# Residue replacements in a minibinder designed against a bacterial N-acetyltransferase

The target is a bacterial N-acetyltransferase.

Target sequence: MPYPIHHQEEDSKGAFYVEKLGQRIAEMTYSRTNASMIIIDHTDVDESLRGEGVGRQLLDALVAWARSSGTKVLPLCPFAKAQFGKDASIRDVLV

Starting binder sequence: SEEEERQRLILNGLWIQAKRFLAKPPSERRKEFLISLYEALAEIREITERSGILRSFFASDEEYEAFERAFKELKRLYEEARQ

A model of the two together, with the target as the first chain:
Amino acid sequence: MPYPIHHQEEDSKGAFYVEKLGQRIAEMTYSRTNASMIIIDHTDVDESLRGEGVGRQLLDALVAWARSSGTKVLPLCPFAKAQFGKDASIRDVLV
Amino acid sequence: SEEEERQRLILNGLWIQAKRFLAKPPSERRKEFLISLYEALAEIREITERSGILRSFFASDEEYEAFERAFKELKRLYEEARQ
Repeated sequence: MPYPIHHQEEDSKGAFYVEKLGQRIAEMTYSRTNASMIIIDHTDVDESLRGEGVGRQLLDALVAWARSSGTKVLPLCPFAKAQFGKDASIRDVLV
Repeated sequence: SEEEERQRLILNGLWIQAKRFLAKPPSERRKEFLISLYEALAEIREITERSGILRSFFASDEEYEAFERAFKELKRLYEEARQ
């Protein structure tokens, strides 16, 4: 994993993201509905990172954080929804 | 009940997403997101309507009617996207 994954949340909106030279080149964004629940609403991975599994790495970081913070997740963005649909090992964080 | 509160949180969250989606100009509306949003909203709406608690999630008849109008518009867009 060549890039550290960062996490930021402000005003009930958050993201897990990767930067290169000060630019976000991949991100998974969410909206917080309350203290214990979020909705994943968007995943964007720069074309230069295609095929490197960065989208799943962002999701894995989000899932680990959701477990440790007691947060439940409703995956609305198509990428995240598909990952939860095919991988039972991460469904413990689903709302 | 716990299940009713869970359903309220899901529906309220999806309602926020529906309002955001419909506020976007059509050129910014992603087809795959629309499909995901409608299917999630339709499922929770059906469950809560059948059990008789859907209306209770809204502070007024006006807000409930706005939700139902938005749902009908999402359904129309969904049916177009599937063609």

All structures and binding effects described here are computational predictions, not experimental measurements.

## 1. Positions 10, 14 and 36

Changing the binder's isoleucine 10 to phenylalanine, leucine 14 to methionine and serine 36 to tryptophan is computed to be strongly unfavorable. Originally, Ile10 rests on target Val95, Leu14 lies against target Leu74 and Leu76, and Ser36 hydrogen-bonds to the Leu76 backbone. The mutant cannot be placed reliably on the target. Added bulk may crowd this nonpolar surface, although no single replacement can be blamed.

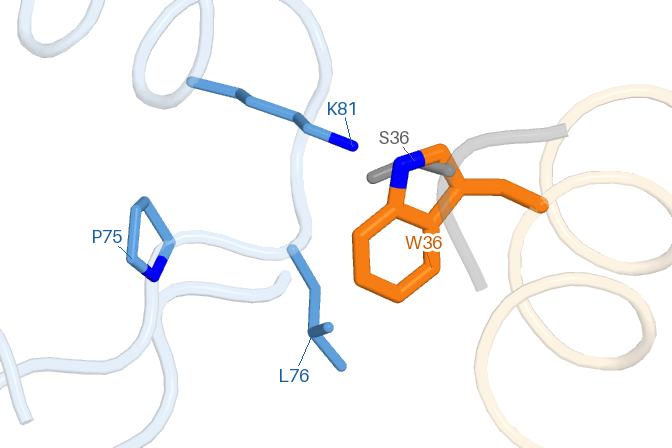
Serine 36 to tryptophan near target Pro75, Leu76 and Lys81, with the old side chain gray, the new one orange and target residues blue. Only one of the repeated predictions is pictured each time, with dashes for its possible hydrogen bonds; the description keeps to bonds found in a majority of the models.

## 2. Position 46

Glutamate 46 to aspartate is essentially neutral in silico. This replacement in the binder's second helix shortens the side chain but preserves its charge, and neither version makes lasting contact with the target. The starting design is retained.

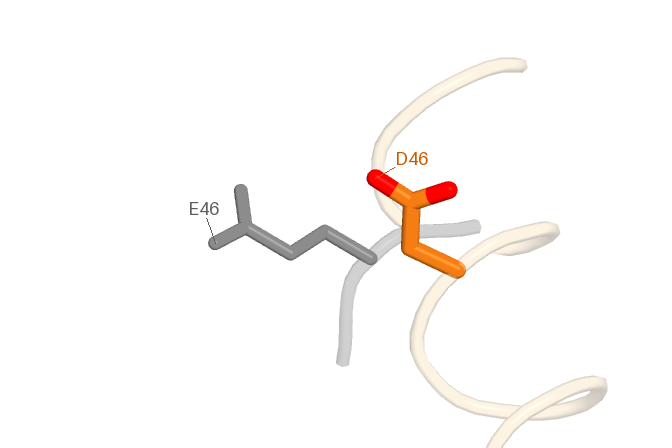
Glutamate 46 to aspartate, with no target residue close enough to draw.

## 3. Positions 77 and 82

A mutant combining leucine 77 to isoleucine with arginine 82 to methionine performs about as well in silico as the starting design and is not kept. Both positions lie in the fourth helix and remain off the interface. Elsewhere, binder Arg30 gains a hydrogen bond to target His42, without evident benefit.

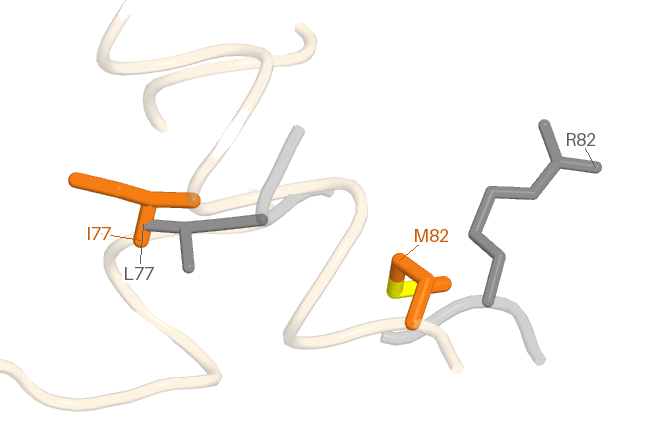
Leucine 77 to isoleucine and arginine 82 to methionine, with no target residue within drawing range.

## 4. Positions 14, 20 and 33

With leucine 14 to glutamine, arginine 20 to methionine and phenylalanine 33 to tyrosine, the binder underperforms severely in silico. Beforehand, Leu14 contacts target Leu74 and Leu76, and Phe33 rests on target Asp41 and Leu76. Arg20 hydrogen-bonds to target Ser31 while lying near the target's like-charged Lys13. No dependable bound arrangement emerges for the mutant. Adding polar groups beside the target's leucines could be costly, as could removing the Arg20 bond, but these effects are not separated.

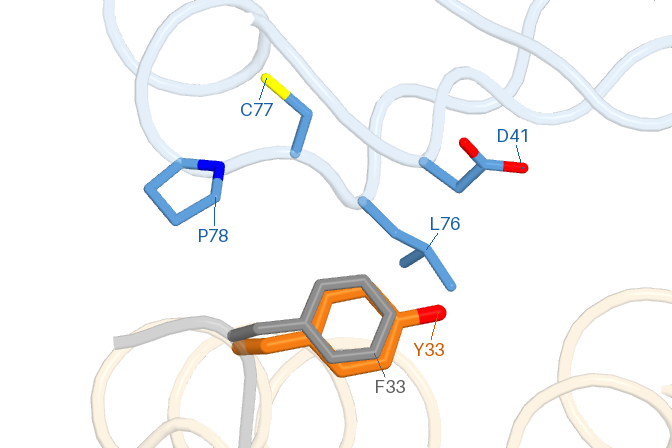
Phenylalanine 33 to tyrosine beside target Asp41, Leu76, Cys77 and Pro78.

## 5. Position 10

On its own, isoleucine 10 to tryptophan is computed to be highly unfavorable. The isoleucine in the first helix contacts target Val95, whereas the tryptophan lies against target Leu74 instead. Binder Arg30 again gains a hydrogen bond to target His42. The broad indole ring probably fits poorly in a space suited to a compact, branched side chain.

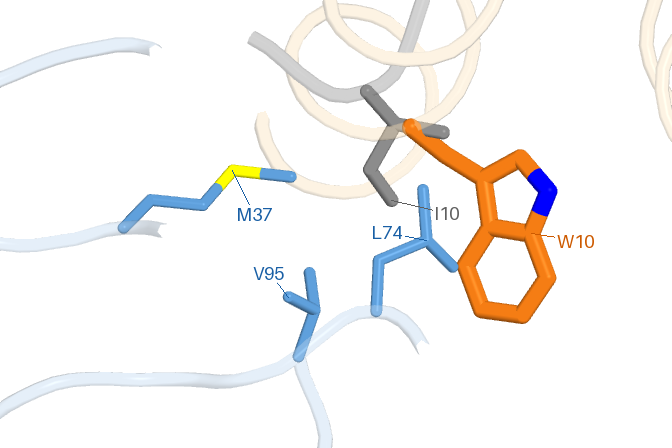
Isoleucine 10 to tryptophan among target Met37, Leu74 and Val95.

## 6. Positions 20, 33 and 36

The next mutant carries arginine 20 to glutamine, phenylalanine 33 to arginine and serine 36 to glycine, and it underperforms in silico. Gln20 removes the like-charge pairing with target Lys13 but loses the bond to target Ser31. Arg33 forms a salt bridge and a backbone hydrogen bond with target Asp41, giving up the phenylalanine's contact with target Leu76. Gly36 only grazes Leu76 and lacks the serine's hydrogen bond. The new polar interactions apparently do not offset these losses, and glycine may also destabilize the helix.

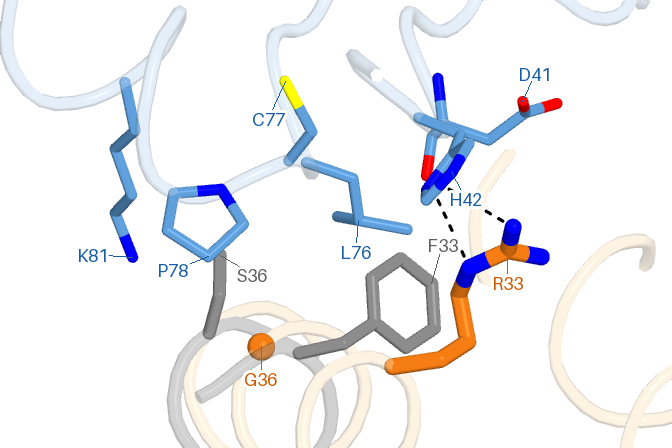
Phenylalanine 33 to arginine and serine 36 to glycine near target Asp41, His42, Leu76 and Pro78.

## 7. Positions 21 and 73

Phenylalanine 21 to methionine together with glutamate 73 to arginine outperforms the starting design in silico. Neither position, in the first and fourth helices respectively, touches the target consistently before or after, so the contacts do not explain the gain. Both replacements are carried forward in the best design so far.

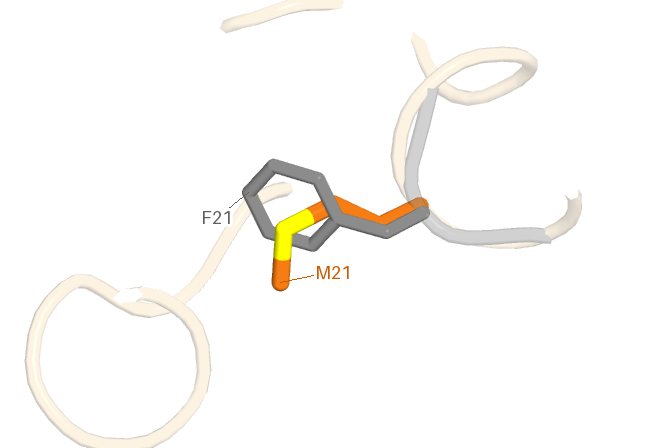
Phenylalanine 21 to methionine, with the old binder overlaid on the new pose and no target residue near enough to draw.

## 8. Position 17

Replacement of glutamine 17 by methionine is computed to be favorable. The glutamine in the first helix hydrogen-bonds to target Ser31. Methionine gives up that bond and settles against Ser31, Thr33 and Ile39 on the target's strands. Nonpolar coverage of the threonine methyl group and the isoleucine seems to be worth more than the polar link. Met17 joins the best design so far.

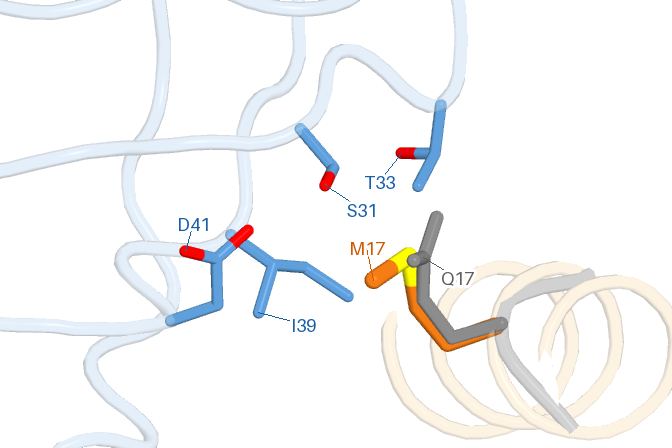
Glutamine 17 to methionine facing target Ser31, Thr33, Ile39 and Asp41.

## 9. Position 10

Isoleucine 10 to tyrosine underperforms the best design so far in silico. Tyrosine preserves the contact with target Val95 and also reaches target Leu74, yet the broader contact does not help. As with tryptophan, a bulky aromatic ring may be the wrong shape for this site.

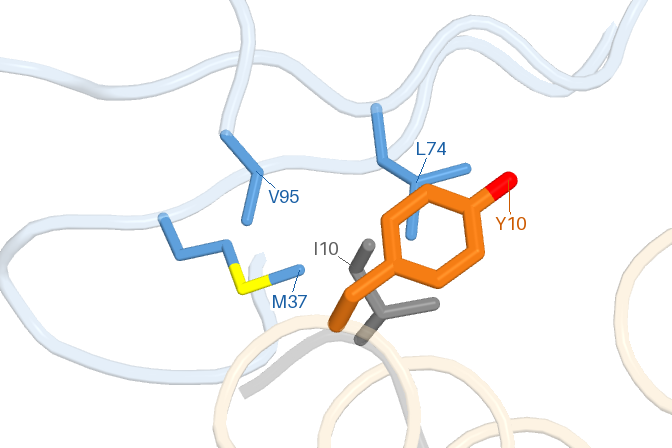
Isoleucine 10 to tyrosine alongside target Met37, Leu74 and Val95.

## 10. Positions 16, 17 and 36

Combining isoleucine 16 to tyrosine, methionine 17 to asparagine and serine 36 to leucine is computed to be very unfavorable. Tyr16 keeps the isoleucine's contact with target Thr33, but Asn17 merely brushes the patch that methionine covers. Leu36 contacts target Leu76, as the serine does, and adds target Pro78. Binder Ala40 now meets Leu76, while binder Phe33 and Leu37 lose it and binder Arg30 stops resting on target His42. This pattern suggests that the second helix shifts, perhaps to accommodate the larger residue at position 36.

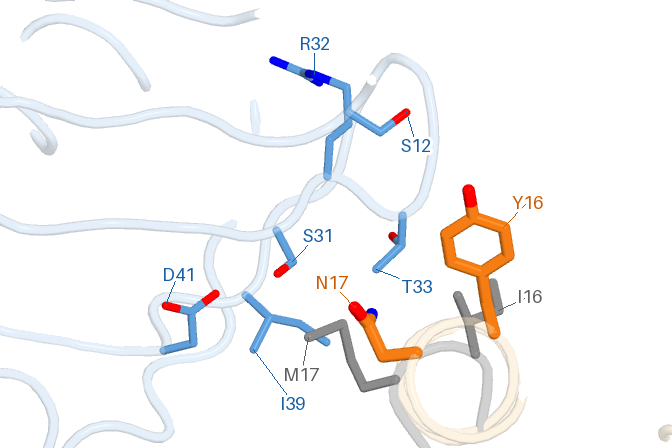
Methionine 17 to asparagine and isoleucine 16 to tyrosine near target Ser31, Arg32, Thr33 and Ile39.

## 11. Position 17

Tested alone, methionine 17 to asparagine underperforms in silico, though less severely than the preceding mutant. Asparagine restores a hydrogen bond to target Ser31 but gives up the packing across target Ser31, Thr33 and Ile39. With the glutamine comparison, this suggests that the site prefers a nonpolar side chain to an amide.

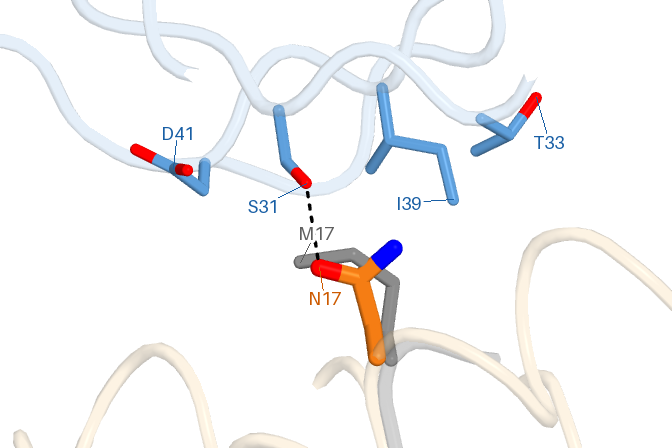
Methionine 17 to asparagine opposite target Ser31, Thr33, Ile39 and Asp41.

## 12. Positions 10, 13 and 20

A mutant bearing isoleucine 10 to tyrosine, glycine 13 to threonine and arginine 20 to tyrosine underperforms by a wide margin in silico. Before replacement, Ile10 contacts target Val95, Gly13 skims target Thr33, Met37 and Ile39, and Arg20 only lightly touches target Ser12, Ser31 and Arg32. The mutant's placement is too uncertain to assign contacts. Tyr10 is already unfavorable alone, and a branched side chain at position 13 may further obstruct the helix's approach, although that replacement is not isolated.

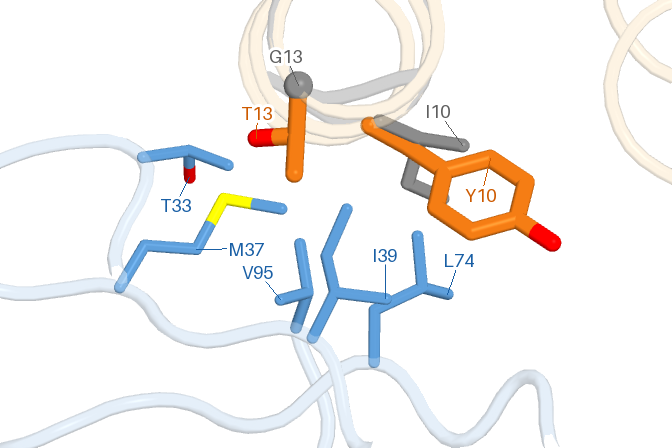
Isoleucine 10 to tyrosine and glycine 13 to threonine, overlaid on the earlier design's pose with target Thr33, Met37, Ile39, Leu74 and Val95.

## 13. Position 16

Little changes in silico with isoleucine 16 to methionine. Both side chains rest on target Thr33, suggesting that either aliphatic shape serves here. Binder Met17 loses its contact with target Ile39 without a clear penalty. Ile16 is retained.

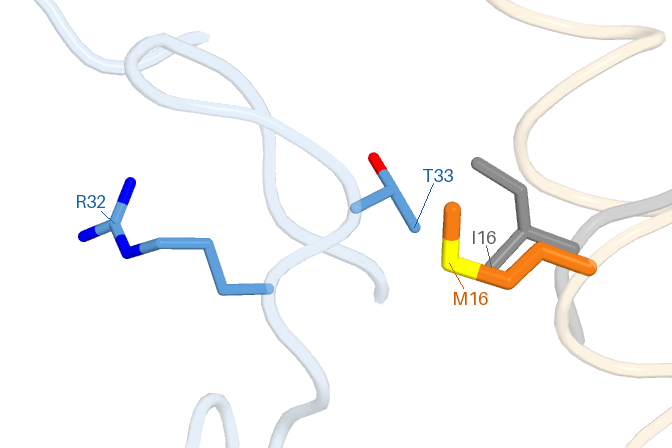
Isoleucine 16 to methionine next to target Arg32 and Thr33.

## 14. Positions 17, 21 and 51

Together, methionine 17 to leucine, methionine 21 to phenylalanine and serine 51 to alanine outperform the best design so far in silico. Leu17 maintains contact with target Ser31 and Ile39 but not Thr33. Position 21, restored to its starting residue, and position 51 in the second helix remain off the interface. Binder Leu14 and Leu37 also stop packing against target Leu76, so additional contacts cannot explain the gain. Leucine's lower flexibility or alanine's helix preference may contribute, but neither is tested separately. All three replacements are carried forward.

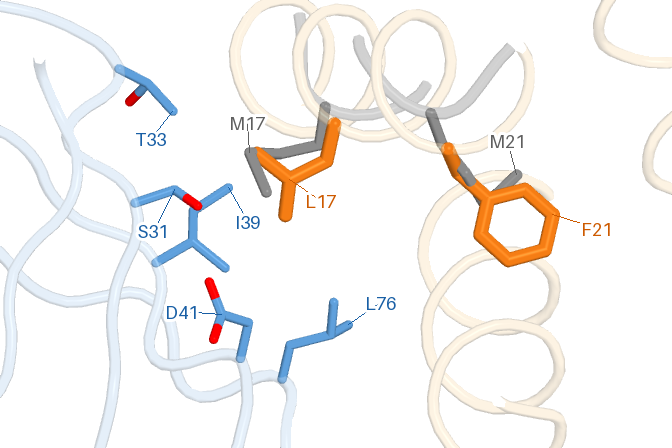
Methionine 17 to leucine and methionine 21 to phenylalanine, shown with target Ser31, Thr33, Ile39, Asp41 and Leu76.

## 15. Position 37

Leucine 37 to lysine is computed to be strongly unfavorable. The leucine in the second helix makes only marginal contact with target Leu76. Lysine lies against that residue and forms a salt bridge with target Asp41, but binder Phe33 and Ser36 both lose their Leu76 contacts. The charged side chain appears to disturb neighboring packing at a cost the salt bridge cannot repay.

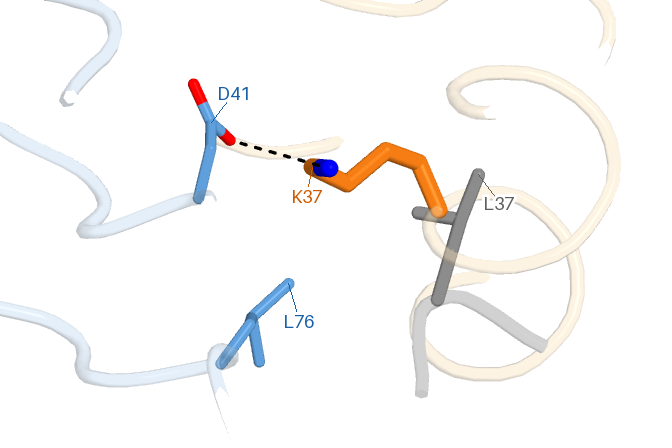
Leucine 37 to lysine beside target Asp41 and Leu76.

## 16. Position 6

With arginine 6 changed to leucine, the mutant underperforms markedly in silico. Arg6, early in the first helix, both rests on target Val95 and hydrogen-bonds to its backbone. Leucine preserves the packing, but its side chain cannot donate a hydrogen bond. That polar link probably helps anchor this end of the helix.

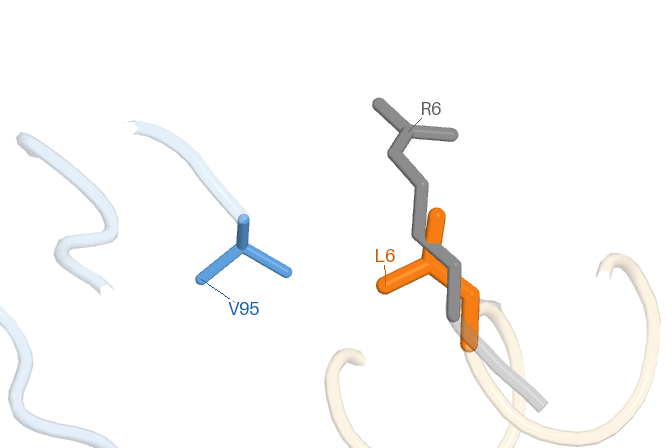
Arginine 6 to leucine next to target Val95.

## 17. Position 61

Aspartate 61 to glutamate is computed to make no appreciable difference. The replacement lengthens an acidic side chain in the fourth helix, and neither version engages the target steadily. Asp61 is retained.

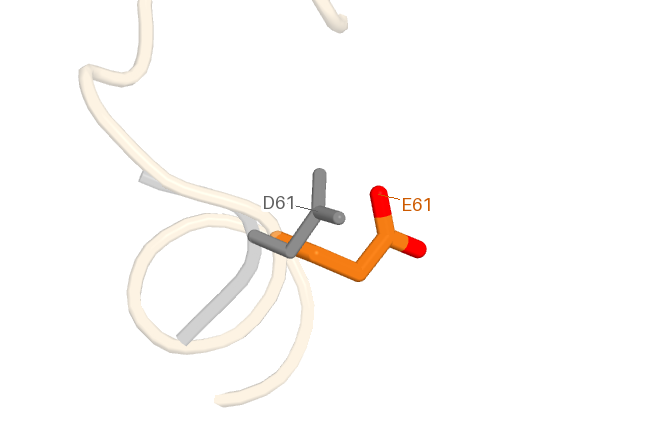
Aspartate 61 to glutamate, with no target residue close enough to show.

## Final design and target preferences

The best design overall is mutant 14, which greatly outperforms the starting design in silico and has a confidently predicted interface. Its net replacements are glutamine 17 to leucine, serine 51 to alanine and glutamate 73 to arginine.

Final binder sequence: SEEEERQRLILNGLWILAKRFLAKPPSERRKEFLISLYEALAEIREITERAGILRSFFASDEEYEAFERAFKRLKRLYEEARQ

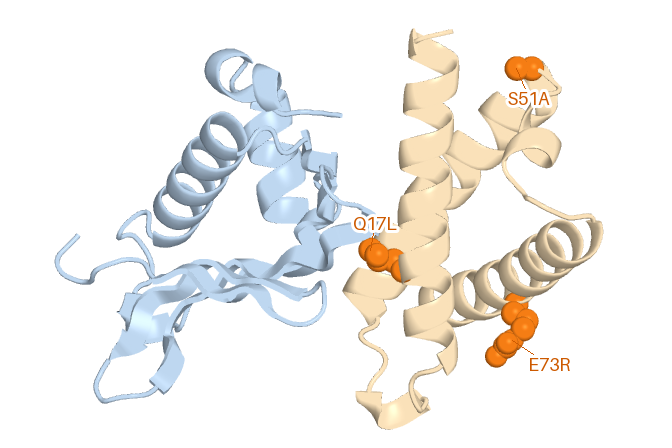
The final complex, with the target pale blue, the binder pale orange and side chains that differ from the start as orange spheres.

Along the binder's first helix, the predictions favor Arg6 hydrogen-bonded to the backbone of target Val95, with a compact Ile10 against the same residue. They also favor leucine or methionine at position 17, covering target Ser31 and Ile39. Leu14 rests on target Leu74, and position 16 accepts isoleucine or methionine against target Thr33.

The rest of the modelled interface comes from binder Arg30 on target His42, Glu32 on target Pro78, Phe33 on target Asp41 and Leu76, and the small Ser36 on Leu76. Keeping Gly13, Leu14, Arg20, Phe33 and Ser36 is the cautious choice, although their replacements are tested only in combinations.

The predictions disfavor large aromatic rings at position 10, amides at position 17, loss of the hydrogen-bond donor at position 6, and salt bridges to target Asp41 gained at the expense of packing on target Leu76.